# Varying a nanobody against oxidized purine nucleoside triphosphate hydrolase

A methionine on a short stretch of helix was the landmark of this site on oxidized purine nucleoside triphosphate hydrolase. Small hydrophobic residues lay around it, an aspartate followed it directly, and a nearby loop carried more aspartates.

Target sequence: MSAPVTLCFLLRDGSAGEEVLLGLKKTGFGAGKVVGIGGHVEPGESTVAAICREVAEETSLVVGAMDLIPAGTVAFEFPAKPEWDMFTTVYLCRDFDGEAVESDEITPQWHPVAKLPHAQMWADASHWLPAFLSGERGHWRVVLNDDNETVASSNHTPPRGAVPAENTGS

Starting nanobody: QVQLQESGGGLVQAGGSLRLSCTTSGFDSSNALLSWFRQAPGEEREFVGRIVTKRGRTRYADSVKGRFTISRDNAKNTFYLQMNSLKTEDTAVYYCAAEDLHTAEVYWGQGTQVTVSS

The two are predicted to dock like this:
């Protein structure tokens, strides 16, 4: 049974190209890794409400539902530790307010999209994150090896027929 | 039940000004995003501008920056779009939208026509 999770990859133009906001996880699942901003969807909470809340809590940035770009999903399966299974909904966002501020859970970090810190991230991120950042959409299924870190297999299912509208208005 | 109602649209000559109003009811704007969008015939809906109510920050599309200004009157549950130096390409139906940042629910008005004549 997979826990519902959300992630949002905030994007900005930097002096050396496009940058993405990631975070050094300080506590909890994944502590010590550089991860996307996000977390669990609470009971009764939509994925959109969850990610807007998580971005505010972890970074002090404000992201509106209308500015989220749905990118797709990633299912993470951990056969050796099934209680870690997650179903993650992924958003991108180019319009946000404020400046990122460190929280108790995460140290926010801007990284060049061209030079993602894969050595500090979960190994699976290289299978799906660059694809989403380059404009690919759809569903990834990632199965971990018994070490719960390296990837046993990954599979991409493209979306049926359409790329979501950028503005997400009406 | 949340309702948004635009008013103030109409016909104006290029170079002129117009102020649109969006009155909200049933909506708590204390922690919200209040936005204006527009849509010309045959085009996608386009972001115009917004205000983050809690922090008072505004942001505008490049095409209107410097000409359009958003403001609020909390006592009247109303926010405004002041449009100056209007151009014919500003002709569109203008929509207001309100998002509750706690629930992520987005509410839309019905639209008001702005027509800029040369």

All structures and outcomes here were predicted by computation, and none was measured. Residues are numbered sequentially along each chain, not by an antibody scheme.

In the starting model, the binder's Phe37, Ala97, Val106 and Trp108 gathered around that methionine, target Met66. From CDR3, Glu99 lay against target Gly64 and Ala65, Leu101 against Val62, and Ala104 against Val48 and Ala49. CDR2 faced the target's Ser60 and the acidic patch of Asp67, Asp95 and Asp97.

## 1. Glycine in place of Arg55

Putting glycine in place of Arg55 in CDR2 was expected to help, and this variant became the running best. The arginine had hydrogen-bonded to the backbone of target Ser60, whereas glycine made no lasting contact. Elsewhere, binder Arg57 settled against target Gly98, and binder Arg59 gained a salt bridge to Asp97. The benefit may have come from letting these neighbours reposition.

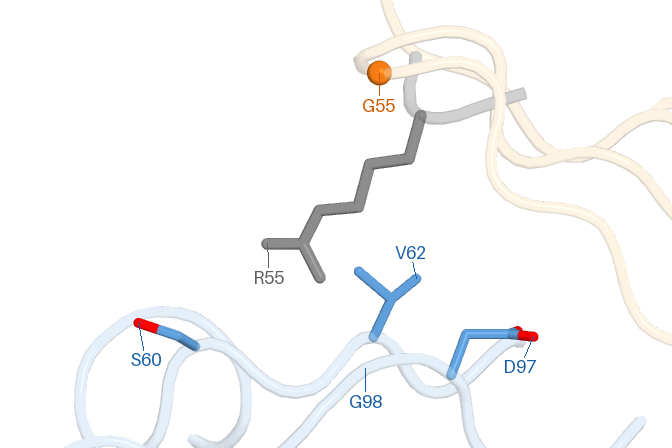
Glycine (orange) in place of binder Arg55 (gray), with target Ser60, Val62, Asp97 and Gly98 in blue. Throughout, dashed lines are the polar contacts of just the one model drawn; the discussion ignores those that don't recur across predictions.

## 2. Lysine in place of Leu33

Lysine in place of Leu33, in CDR1, was expected to hurt badly, so leucine stayed. It had only grazed target Val62 and Gly64, yet the variant could not be placed reliably on the target. That left no new contacts to interpret, though a charge may have been costly beside this nonpolar surface.

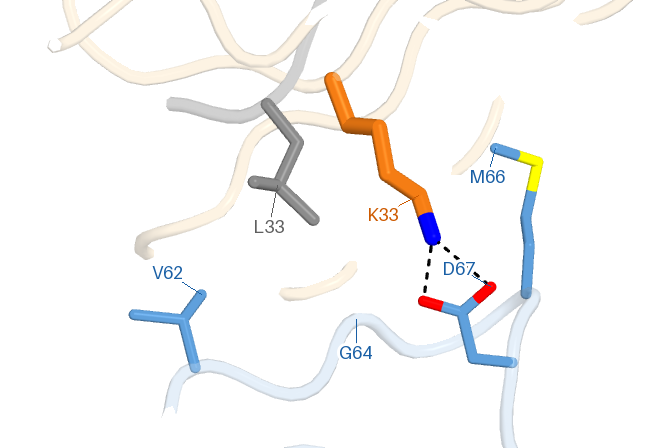
Lysine in place of binder Leu33, with target Val62, Gly64, Met66 and Asp67.

## 3. Histidine in place of Arg59

With histidine in place of Arg59 in CDR2, predicted binding suffered greatly, and the mutation was dropped. Arginine had formed salt bridges with target Asp67, Asp95 and Asp97, while the variant gave no trustworthy arrangement. Histidine is shorter and mostly neutral, so it probably lacked both the reach and the charge for this patch.

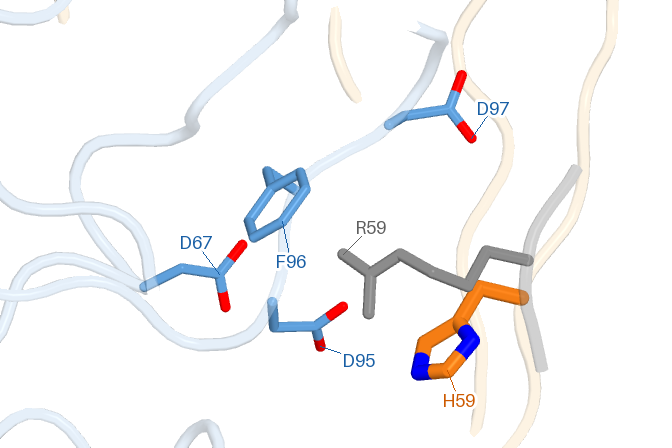
Histidine in place of binder Arg59, with target Asp67, Asp95, Phe96 and Asp97.

## 4. Lysine in place of Arg50

This step put lysine in place of Arg50 in CDR2 and was expected to hurt, leaving the running best unchanged. Lysine kept the salt bridge to target Asp67 and added one to Asp97, but binder Arg59 lost its bridge to Asp67. Charge alone seemed insufficient; arginine's broad, flat head may have suited the shared network better.

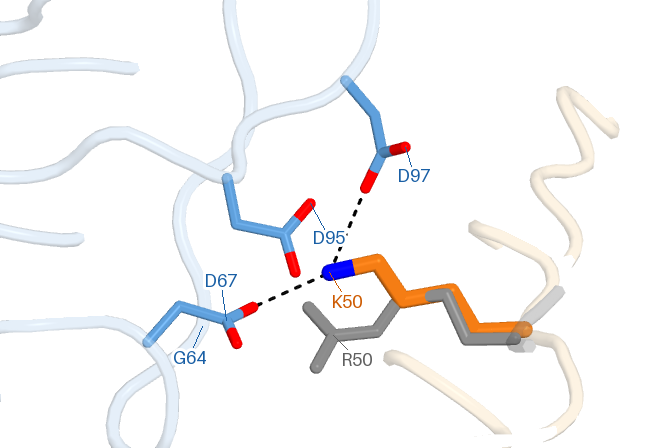
Lysine in place of binder Arg50, with target Gly64, Asp67, Asp95 and Asp97.

## 5. Serine in place of Arg57

Serine in place of Arg57, also in CDR2, was expected to help and was carried forward. The arginine had rested on target Asp97 and Gly98 without forming a salt bridge, and serine held no persistent contact. The contacts did not explain the gain, although a small neutral residue may have eased crowding in an arginine-rich loop.

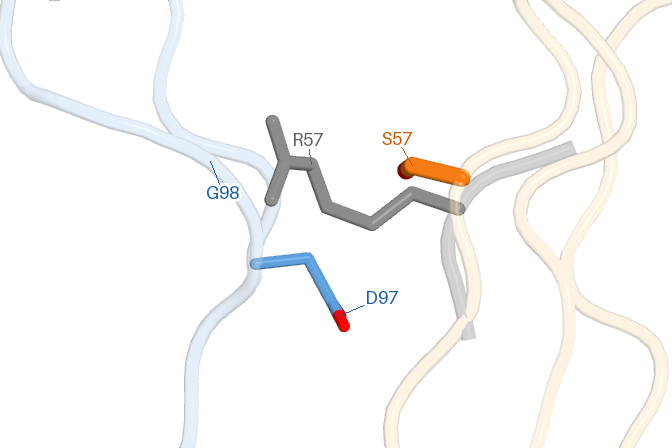
Serine in place of binder Arg57, with target Asp97 and Gly98.

## 6. Lysine in place of Ser35

In CDR1, lysine in place of Ser35 was predicted to help, and it joined Gly55 and Ser57 in the running best. Serine had not engaged the target steadily, but lysine lay along target Met66 and formed a salt bridge with Asp67. Its hydrocarbon stem and charged tip plausibly matched that pairing of a greasy residue with an acidic one.

The surroundings shifted too. Binder Leu33 met Met66 as Phe37 left it, and binder Arg50 gave up Asp67 and bridged to Asp95. Binder Ser57 gained a hydrogen bond to target Asp97, against which Arg59 no longer packed.

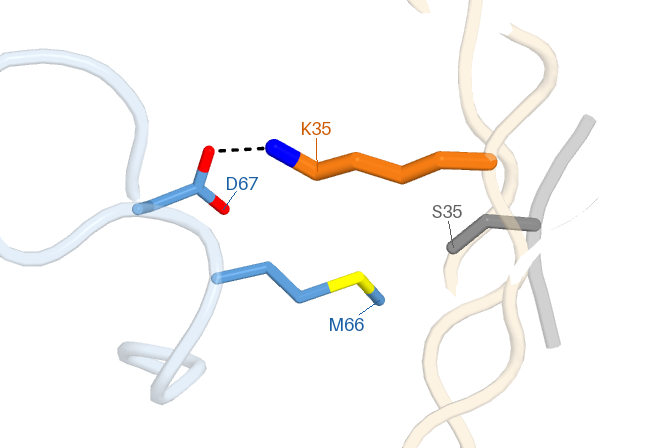
Lysine in place of binder Ser35, with target Met66 and Asp67.

## 7. Lysine in place of Leu33, alongside Lys35

Tried in this new background, lysine in place of Leu33 was expected to hurt severely and was not kept. Leucine's packing against target Met66 gave way to salt bridges with Asp67 and Asp97 and a hydrogen bond to the Asp95 backbone. Binder Arg59 also reached the backbone of target Phe96. These polar contacts apparently could not repay the lost hydrophobic one, perhaps because other basic residues already served the aspartates.

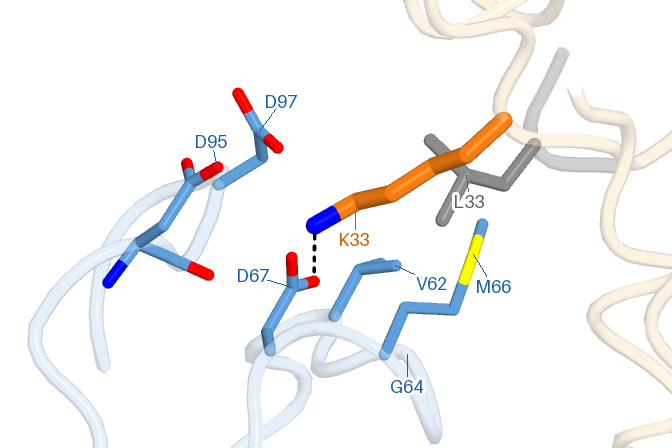
Lysine in place of binder Leu33, with target Val62, Gly64, Met66, Asp67, Asp95 and Asp97.

## 8. Tyrosine in place of Val106

Tyrosine in place of Val106 in CDR3 was expected to do substantial harm, and valine was retained. Valine had sat against target Met66, but no dependable complex emerged with tyrosine. The larger ring may simply not have fitted around the methionine.

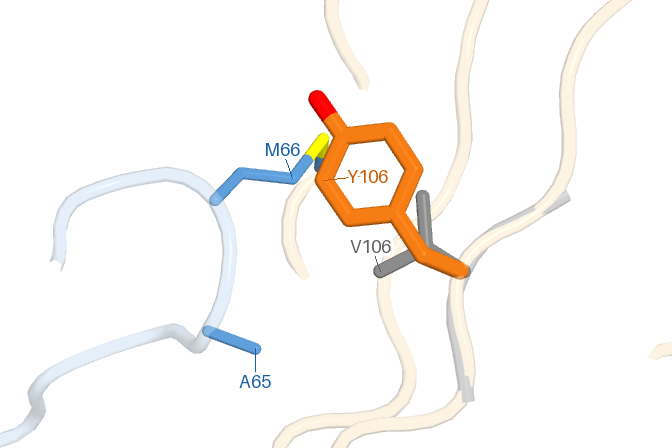
Tyrosine in place of binder Val106, with the variant laid onto the earlier design's pose beside target Ala65 and Met66.

## 9. Phenylalanine in place of Leu101

The next mutation, phenylalanine in place of Leu101 in CDR3, was predicted to hurt a great deal and was set aside. Leucine had covered target Val62, whereas the variant's position on the target was uncertain. Both side chains are hydrophobic, which pointed to size or shape as the likely problem.

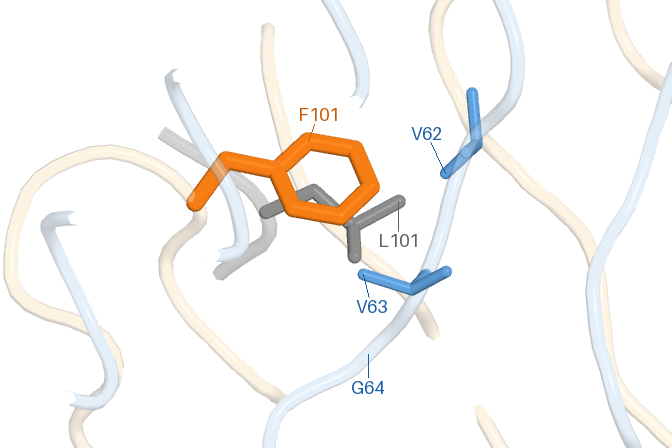
Phenylalanine in place of binder Leu101, with target Val62, Val63 and Gly64.

## 10. Arginine in place of Gly55

Arginine in place of Gly55, a return to the starting CDR2 residue, was expected to help and entered the running best. Where glycine had offered no stable contact, arginine hydrogen-bonded to the backbones of target Ser60 and Asp97 and formed a salt bridge with Asp97.

In the starting design it had reached only Ser60, and removing it had been favored. Ser57 and Lys35 had arrived since then, so its value seemed to depend on its neighbours. The departure of Arg57 may have opened access to target Asp97, but no variant isolated that effect.

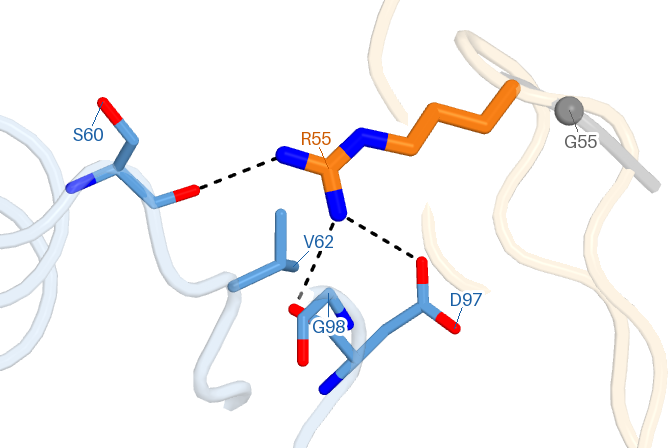
Arginine in place of binder Gly55, with target Ser60, Val62, Asp97 and Gly98.

## 11. Alanine in place of Leu33

Alanine in place of Leu33 in CDR1 was expected to hurt markedly, so the running best stood. Unlike leucine, alanine had no regular contact with target Met66, presumably because it was too short. The binder's framework residues Phe37 and Trp108 picked up contact with the methionine, evidently without making up the loss.

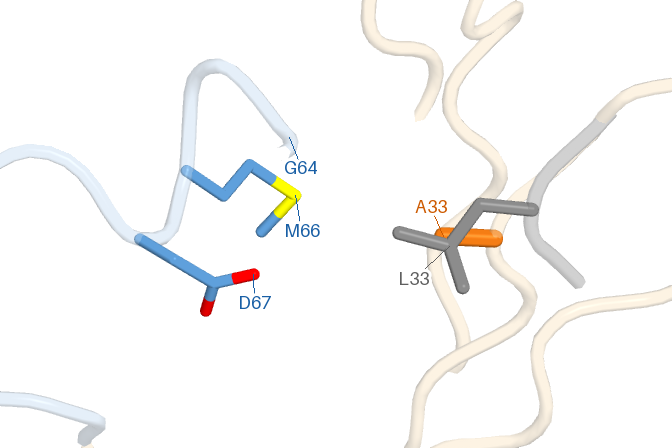
Alanine in place of binder Leu33, with target Gly64, Met66 and Asp67.

## 12. Methionine in place of Glu99

When methionine stood in place of Glu99 in CDR3, the expected harm was large, and glutamate stayed. Methionine still lay against target Gly64 and Ala65, but glutamate's hydrogen bonds to the backbone of Ala65 and Met66 were gone, and binder Leu33 lost Met66. Backbone amides at the start of a helix are good partners for a carboxylate, so Glu99 probably acted as an anchor that packing could not replace.

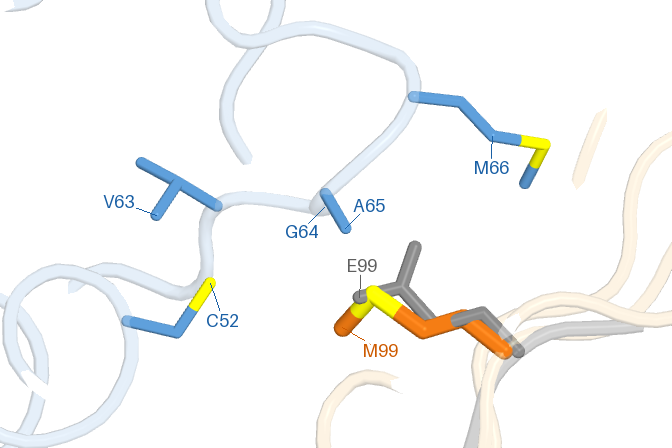
Methionine in place of binder Glu99, with target Cys52, Val63, Gly64, Ala65 and Met66.

## 13. Threonine in place of Leu33

Threonine in place of Leu33 was predicted to hurt heavily and was discarded. This shorter, more polar residue lost leucine's contact with target Met66 and established nothing instead. Together with lysine and alanine, it suggested that this CDR1 position needed both reach and a nonpolar tip.

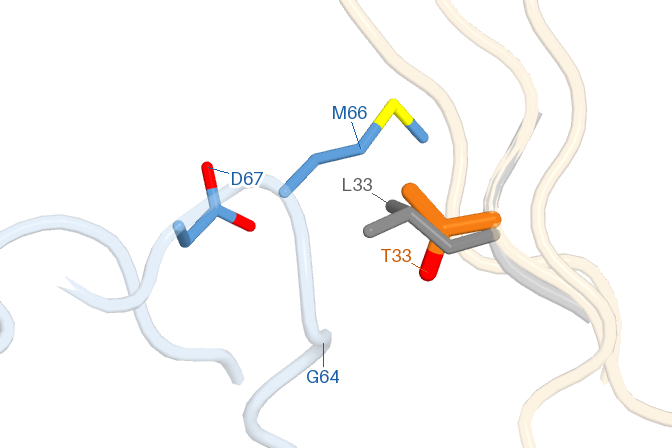
Threonine in place of binder Leu33, with target Gly64, Met66 and Asp67.

## 14. Glutamate in place of Thr103

Glutamate in place of Thr103 in CDR3 was expected to make little difference, and the running best kept threonine. Either residue merely brushed target Ala49. At this edge of the interface, the added charge probably remained in solvent.

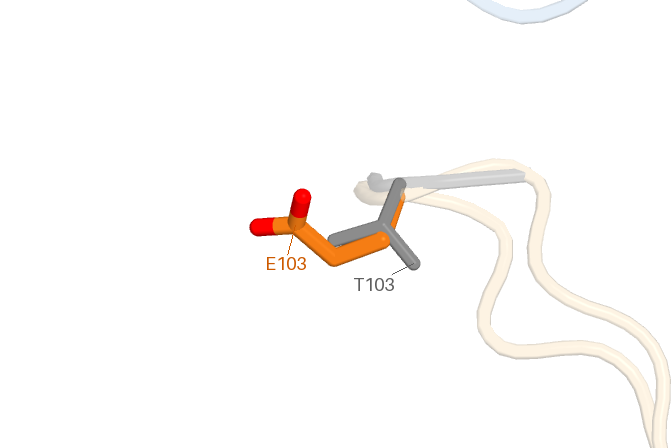
Glutamate in place of binder Thr103, with no target residue close enough to be drawn.

## 15. Tyrosine in place of Arg55

In CDR2, tyrosine in place of Arg55 was expected to hurt sharply, and arginine remained. Tyrosine preserved the hydrogen bond to the target's Ser60 backbone and leaned on Val62, Asp97 and Gly98, but it lost the salt bridge and backbone hydrogen bond to Asp97. Binder Arg50 regained target Asp67, while binder Ala97 lost Met66. Aromatic packing seemed a poor substitute for arginine's polar hold on this loop.

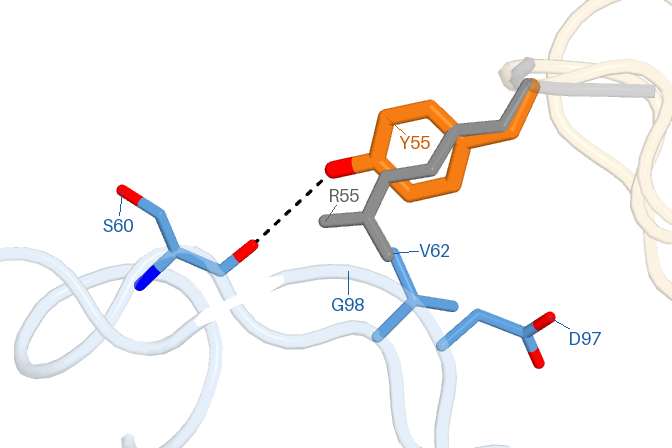
Tyrosine in place of binder Arg55, with the old binder laid onto the new pose beside target Ser60, Val62, Asp97 and Gly98.

## The best design and what the target favored

The best design overall came from step 10: QVQLQESGGGLVQAGGSLRLSCTTSGFDSSNALLKWFRQAPGEEREFVGRIVTKRGSTRYADSVKGRFTISRDNAKNTFYLQMNSLKTEDTAVYYCAAEDLHTAEVYWGQGTQVTVSS

It differed from the start only by lysine in place of Ser35 and serine in place of Arg57. It was predicted to bind far better, and its interface was modelled with confidence.

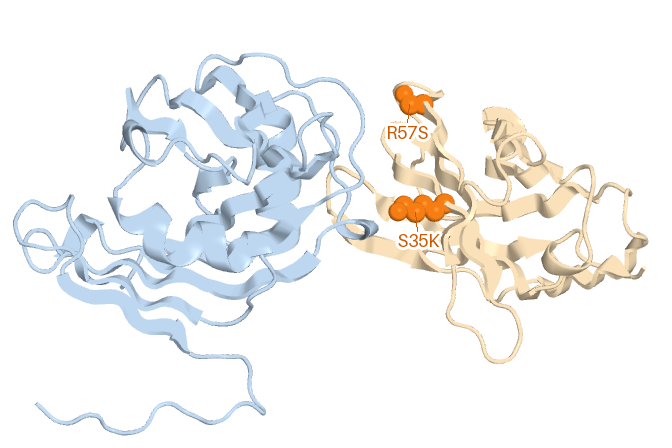
The whole final complex, with the target pale blue, the binder pale orange and the side chains that differ from the start as orange spheres.

The predictions favored closely fitted aliphatic side chains around target Met66, supplied by binder Leu33, Ala97 and Val106, with Leu101 on target Val62. They also favored a carboxylate at binder position 99 to hold the target backbone, and lysine at 35 to span Met66 and Asp67. Facing target Asp95 and Asp97, they preferred arginines at binder positions 50 and 59, a small serine at 57 and, with Ser57 and Lys35 present, arginine at 55.

The changes to avoid in the binder, by the same predictions, were shortening or charging Leu33, putting aromatic rings at 101 or 106, and trading the polar contacts of Glu99 or Arg55 for packing. Even lysine at 50 and histidine at 59 were disfavored as stand-ins for arginine.